# Fitting a minibinder to a bacterial DUF985 protein

How do you hold on to a surface where acidic side chains, basic side chains and aromatic rings lie side by side? Each asks for a different partner, and every polar group that gets covered has to give up water. That was the problem posed by our target, a bacterial DUF985 domain-containing protein.

Here was the target sequence: MHTKASEYIKALNMQKHIEGGYYVETFRSQYSVPSENLTDRISGNRNLMTSIYFLLEGNDISKLHKVLGDEIWFFHDGSAAIIEIINPNGKLEKKILGTDVKLGQMPQISIPADTWFTAKIADDDSFVLIACTVAPGFEYDDFELANPEKLTREFPHLKEFILKST

And here was the starting minibinder, 82 residues long: GELLREDAVMLDDEELIEVAERLLAILEEGARSGRAEEAKRRAAEIAARYSNLQMMAVKFMKEPIEKIIASTRRLIARYRRR

Structure prediction before any mutation:
């Protein structure tokens, strides 16, 4: 475990996340959006937005999943994170979250609603601290962990990627 | 700790609906009978056996039973529409 990662986990009161890594919710808007003003994939009302800290270290992976809302990842500290996204057309896209813009890293990456993605740290000897925002605000029923058999049937050309990311 | 299991089983959509309906029944009975905390613990223990319900199990232990019932109903509705 990286010493600085341990300091963040303790100081920020972070908890182990089922999808991988550590997290803590830092903000939940008190404003509500009625269900009829949201996409038909979302049932019930939602807060306007939520935000968390998210931390990966070593060989941690944020397992392949999707959320019904839009998500933005903001780099904060550590090594770069590798984010891999299955686009709606079935193409796998790789993005690098980090601060070295000359190497093509971006310090902020958007993940559109209802989109499969995974994340891991580029350097397994390090960590990455990220803020993740979700709008409309995150609720458990918006989260879906990938079923590898089901997803492979939908994207058979990505079988190898799906199996290593679940 | 006890809610995070590496050996948890992944449910398909039909299995998830069946388990979630079972969780809902336990929670609703607990709310009606005044045994909310017992119902929440029991529902959380069942949910934790399944990898795609473990986040729900964590929420069950932290939130009021009325909010959990609502979340469980929303989950069932989402999966029925697929």
């Amino acid at each position: 475990m990286h010493t600085k990662a341990s300091e963040y986990i303790k100081a920020l009161n972070m908890q182990k996340h089922i999808e991988g890594g550590y997290y803590v919710e830092t903000f939940r808007s008190q404003y509500s959006v009625p269900s009829e003003n949201l996409t038909d994939r979302i049932s019930g009302n939602r807060n306007l937005m939520t935000s968390i800290y998210f931390l990966l270290e070593g060989n941690d992976i944020s397992k392949l999943h999707k959320v019904l809302g839009d998500e933005i990842w903001f780099f904060h500290d550590g090594s770069a994170a590798i984010i891999e996204i299955i686009n709606p057309n079935g193409k796998l896209e790789k993005k690098i979250l980090g601060t070295d813009v000359k190497l093509g890293q971006m310090p902020q990456i958007s993940i559109p609603a209802d989109t499969w993605f995974t994340a891991k740290i580029a350097d397994d000897d390090s960590f990455v601290l990220i803020a993740c925002t979700v709008a409309p605000g995150f609720e458990y029923d918006d989260f879906e962990l990938a079923n590898p058999e089901k997803l492979t049937r939908e994207f058979p050309h990505l079988k190898e990627f799906i199996l290593k990311s679940t | 700790g006890e809610l995070l299991r590496e050996d948890a089983v992944m449910l398909d959509d039909e299995e998830l609906i069946e388990v979630a309906e079972r969780l809902l029944a336990i929670l609703e009975e607990g709310a009606r009978s005044g045994r909310a905390e017992e119902a929440k613990r029991r529902a959380a223990e069942i949910a934790a056996r399944y990898s795609n319900l473990q986040m729900m199990a964590v929420k069950f232990m932290k939130e009021p039973i009325e909010k959990i019932i609502a979340s469980t109903r929303r989950l069932i509705a989402r999966y029925r529409r697929r």

Every structure and every verdict on binding came from computation, and none from measurement. Each mutant was built from the best design so far, the incumbent, and compared with it.

## Helices 3 and 4

We began in the binder's helix 4 with Ser71Asn. The serine only grazed the target's Asp141. Swapping in asparagine was predicted to leave an equally good binder, so the incumbent stayed. Asn71 rested against the target's Tyr140, while polar contacts nearby came and went, perhaps cancelling out.

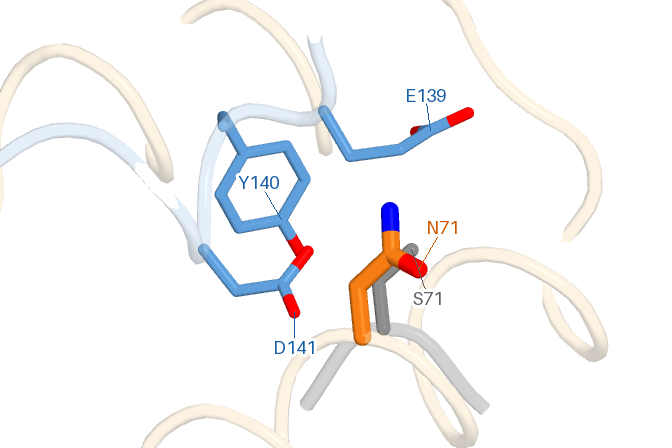
Ser71Asn beside the target's Glu139, Tyr140 and Asp141, with the old side chain gray, the new one orange and target residues blue. In every panel, a dashed line is a polar contact in that particular model; a bond that most other predictions lack is treated as absent in the text.

Ala77Glu changed a residue that just brushed the target's Ser43. The computed outcome was a wash, and the alanine remained. Glu77 did hydrogen-bond to Ser43, but such a bond may do little more than replace one with water.

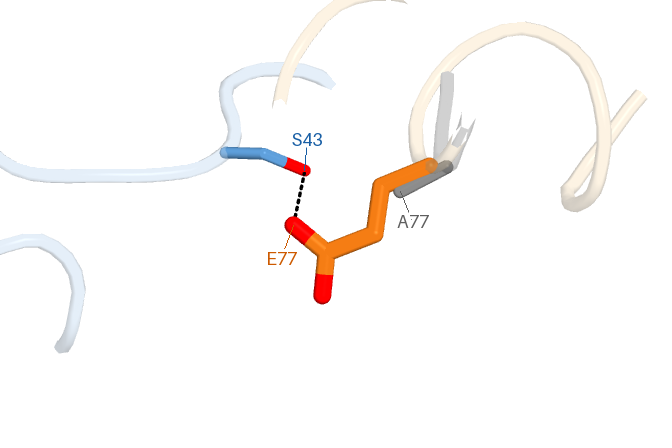
Ala77Glu beside the target's Ser43.

Over in helix 3 came Met55Ile. The methionine nestled among the target's His17, Ile18, Phe138, Tyr140 and Phe143. With isoleucine installed, the binder was modelled as equivalent, and methionine was kept. The shorter, branched side chain reached only Ile18 and Phe143, so apparently partial hydrophobic contact sufficed here.

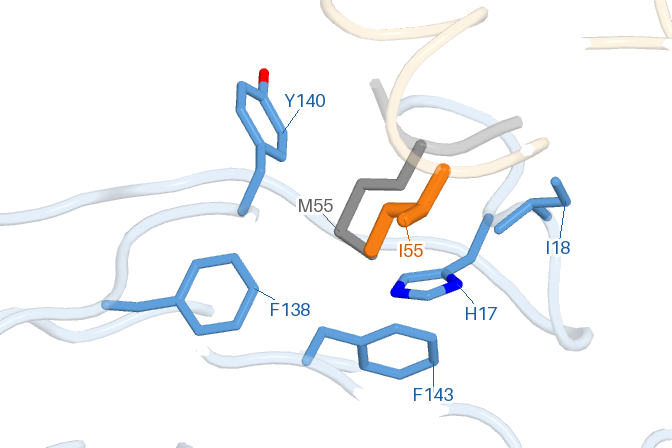
Met55Ile among the target's His17, Ile18, Phe138, Tyr140 and Phe143.

## The two ends of the binder

Now consider Arg78Leu, late in helix 4. This arginine lay against the target's Leu68, hydrogen-bonded to the backbone of Asp141, Asp142 and Phe143, and formed a salt bridge with Glu144. Against the target, the leucine form was predicted to perform worse than the incumbent. It could not be placed reliably, but the likely reason was simple: leucine has neither the charge nor the hydrogen-bond donors for that job.

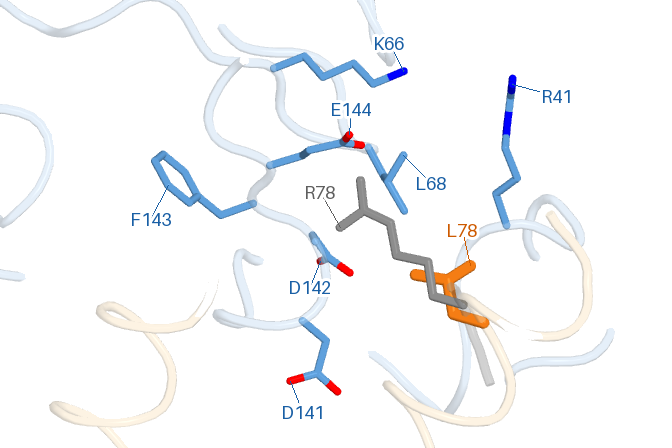
Arg78Leu with target residues including Leu68, Asp141, Asp142, Phe143 and Glu144.

In helix 1 we had Asp13Phe. The aspartate paired with the target's Lys150, though it also sat near the like-charged Glu144. Swapping in phenylalanine was predicted to leave a far weaker binder. No trustworthy pose emerged, and either the lost charge or the added bulk could have been responsible.

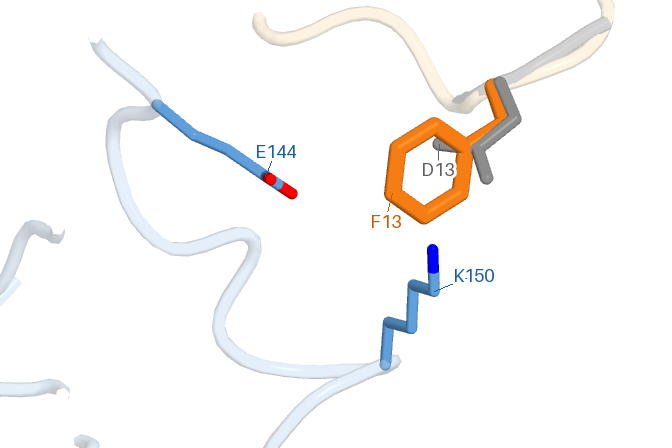
Asp13Phe, laid onto the earlier design's pose, near the target's Glu144 and Lys150.

Arg82Leu altered the binder's C-terminal residue, which formed a salt bridge with the target's Glu144 while lying close to its positive Lys150. The predicted outcome, relative to the incumbent, was a loss. Leu82 found no lasting contact, and the binder's Arg74 let go of the target's Glu139. The attraction to Glu144 had probably outweighed the repulsion from Lys150.

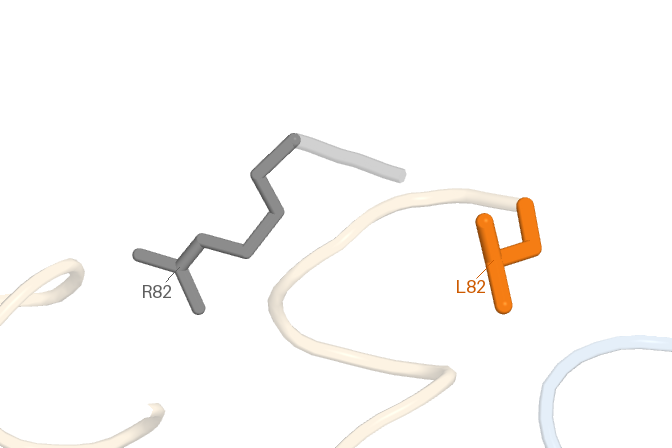
Arg82Leu, with the old binder laid onto the new pose and no target residue close enough to draw.

Asp13Ser put a small polar residue in place of the aspartate that paired with the target's Lys150. With serine installed, the modelled binder proved far inferior, and its position was again uncertain. Bulk could hardly be blamed this time, which pointed to the missing carboxylate.

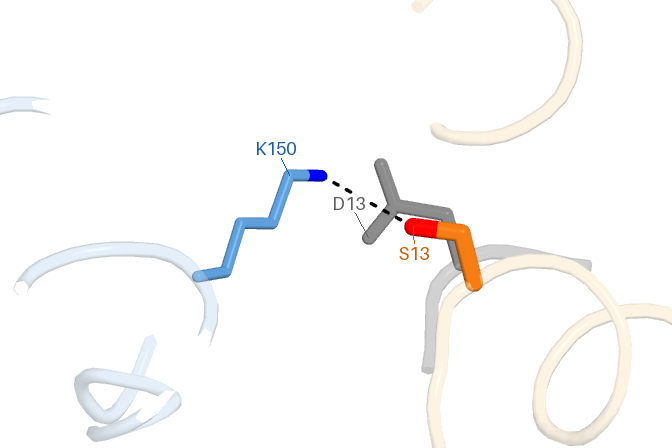
Asp13Ser near the target's Lys150.

Then came Leu53Ile, Tyr79Ile and Arg81Lys together. The binder's Leu53 had no stable partner, its Tyr79 grazed the target's Glu144, and its Arg81 hydrogen-bonded to the target's Ser43 and the backbone of Asp40. This form was predicted to perform far worse than the incumbent, and it yielded no dependable pose. Lysine may have been unable to reproduce the arginine's bonds, but we could not single out any one mutation.

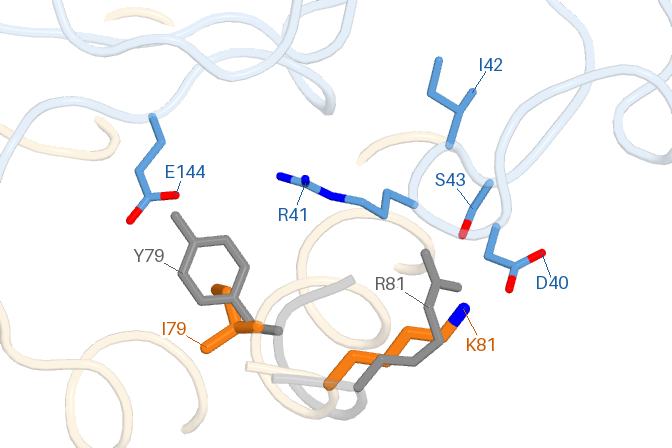
Arg81Lys and Tyr79Ile with the target's Asp40, Arg41, Ile42, Ser43 and Glu144.

## Around the target's aromatic patch

The next mutant combined Val58Gln, Lys62Gln and Lys67Arg. Of the old residues, only Lys62 held a steady contact, a hydrogen bond to the target's Gln15. Swapping in all three was predicted to give a stronger binder, and it became the incumbent.

Gln58 now hydrogen-bonded to the backbone of the target's Lys16 and Ile18, and Gln62 kept the bond to Gln15. Arg67 sat near the target's like-charged Arg28, and the binder's Met55 slipped off Ile18. An amide is well suited to pairing with exposed backbone, so Gln58 was a plausible contributor, although the credit belonged to the set.

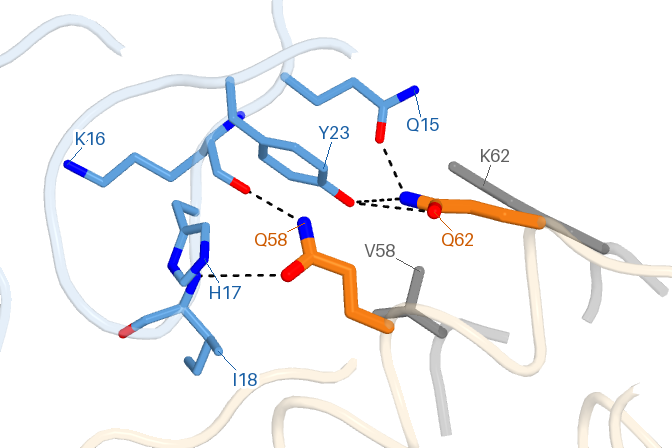
Val58Gln and Lys62Gln with the target's Gln15, Lys16, His17, Ile18 and Tyr23.

Lys59Leu, also in helix 3, replaced a lysine that leaned on the target's Tyr140. The computed outcome was a gain, and the leucine was carried forward. It leaned on the same ring, presumably offering a hydrophobic surface without a charge to accommodate. Around it, the binder's Met55 gained contact with His17, Gln62 a hydrogen bond to Tyr140, and Ser71 one to Asp141.

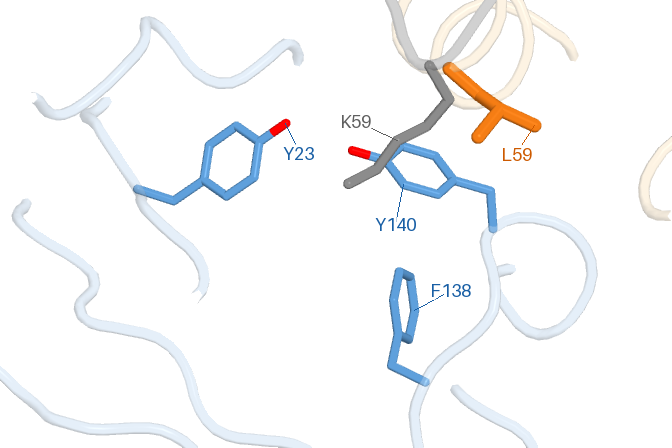
Lys59Leu with the target's Tyr23, Phe138 and Tyr140.

Met55Phe, Arg67Lys and Arg78Val arrived together. In the incumbent, Met55 sat among the target's His17, Phe138, Tyr140 and Phe143. Arg67, still near Arg28, had a salt bridge to the target's Glu139, and Arg78 held the target's Glu144 and nearby backbone. With these mutations installed, the binder was predicted to be far inferior.

Phe55 kept the methionine's partners, but Lys67 lost its salt bridge, Val78 only skimmed the target's Arg41 and Ser43, and the binder's Gln62 released Tyr140. Given Arg78Leu, the valine was the natural suspect, though the other mutations may have contributed.

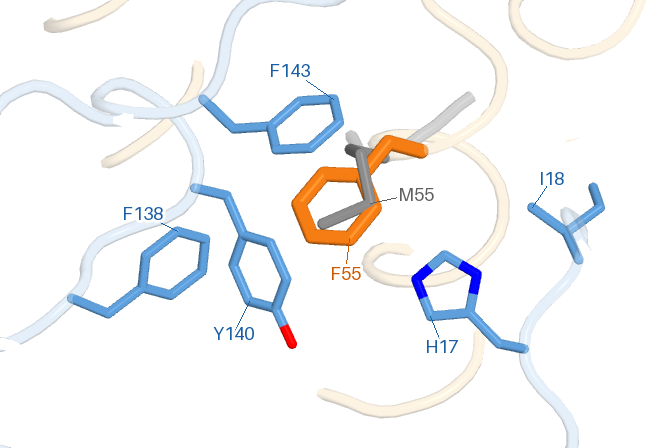
Met55Phe among the target's His17, Ile18, Phe138, Tyr140 and Phe143.

What about Gln62His? The glutamine hydrogen-bonded to the target's Gln15, Tyr23 and Tyr140. The histidine form was computed to perform on a par with the incumbent and was not adopted. His62 hardly reached Gln15, while the binder's Met10 gained packing against the target's Ala146 and Pro148. Either the lost bonds were worth little or that packing made up for them.

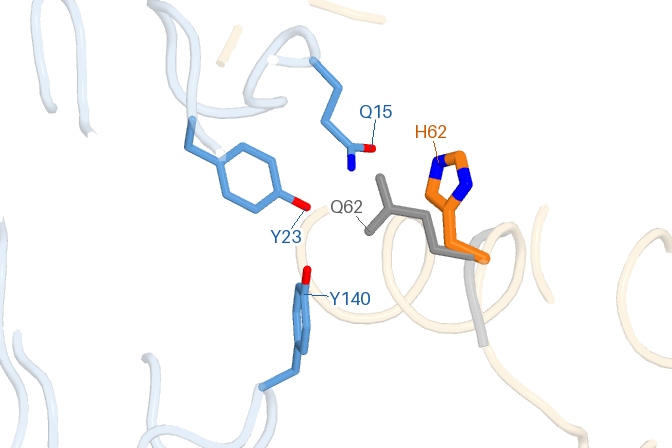
Gln62His with the target's Gln15, Tyr23 and Tyr140.

## Helices 1 and 4

Asp13Tyr took us back to the binder's salt bridge with the target's Lys150. Swapping in tyrosine was predicted to leave a far weaker binder. Yet Tyr13 packed against Lys150 and hydrogen-bonded to both it and Glu144, and the binder's Met10 and Tyr79 gained contacts too. Phenylalanine, serine and tyrosine all lacked the negative charge, and neutral contacts apparently could not stand in for it.

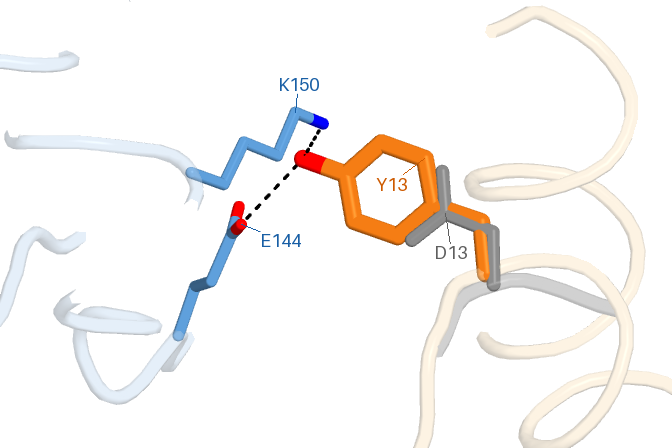
Asp13Tyr with the target's Glu144 and Lys150.

Ile68Gly removed a helix 4 side chain that made no persistent contact with the target. The predicted outcome was a gain, making this the new incumbent. Gly68 had no partner either. Elsewhere, the binder's Met56 packed against the target's Asp141 and Ser71 bonded to that residue's backbone, while Gln62 lost its bonds to Gln15 and Tyr140. The helices may have settled differently, but the contacts did not really explain the result.

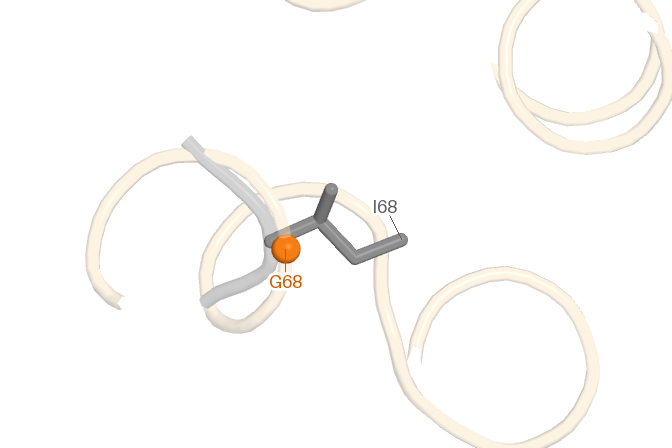
Ile68Gly, with no target residue close enough to draw.

Arg74Leu replaced an arginine that lay against the target's Ser43 and formed salt bridges with Glu139 and Asp141, despite the nearby Arg46. With leucine installed, the modelled binder proved far inferior. Leu74 still packed against the target's Ser43, Gly44 and Asp141, but the salt bridges vanished, as did the contacts that Met56 and Ser71 had just gained. Most likely, covering an acidic site without supplying a countercharge was costly.

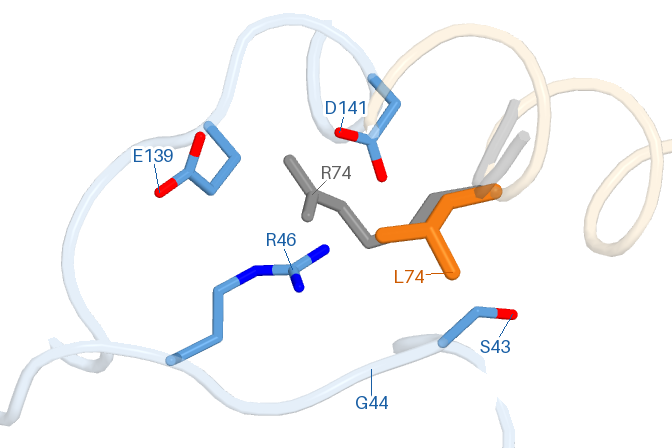
Arg74Leu with the target's Ser43, Gly44, Arg46, Glu139 and Asp141.

## The whole interface

The best design overall carried Val58Gln, Lys59Leu, Lys62Gln, Lys67Arg and Ile68Gly. It was predicted to bind far better than the start, with a confidently modelled interface.

Its sequence was: GELLREDAVMLDDEELIEVAERLLAILEEGARSGRAEEAKRRAAEIAARYSNLQMMAQLFMQEPIERGIASTRRLIARYRRR

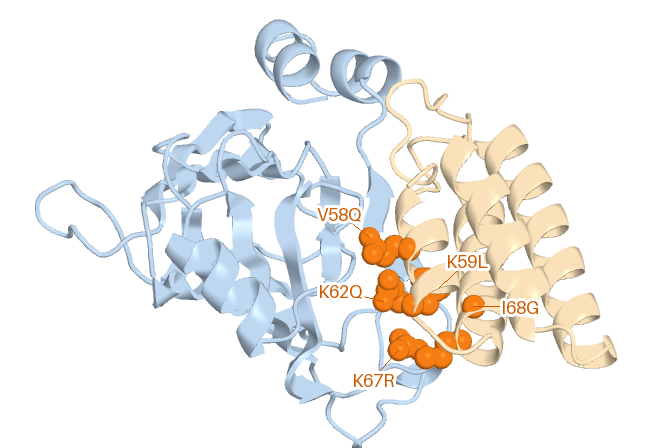
The final complex, with the target pale blue, the binder pale orange and side chains that differ from the start as orange spheres.

So what did this target want? The predictions favored arginines at binder positions 74, 78 and 82, facing the target's Glu139, Asp141 and Glu144, with Arg78 also bonding to backbone. They favored aspartate at binder position 13, opposite Lys150. At the aromatic patch they favored hydrophobic side chains, methionine or isoleucine at 55 and leucine at 59. Glutamine at 58 and arginines at 67 and 81 had support only from combined mutants. Glycine was preferred to isoleucine at 68, for unclear reasons, while 62, 71 and 77 tolerated the single mutations tried.

The thing to avoid, in these predictions, was neutralizing the binder's charges at 13, 74, 78 or 82, even when the replacement packed well or made new hydrogen bonds.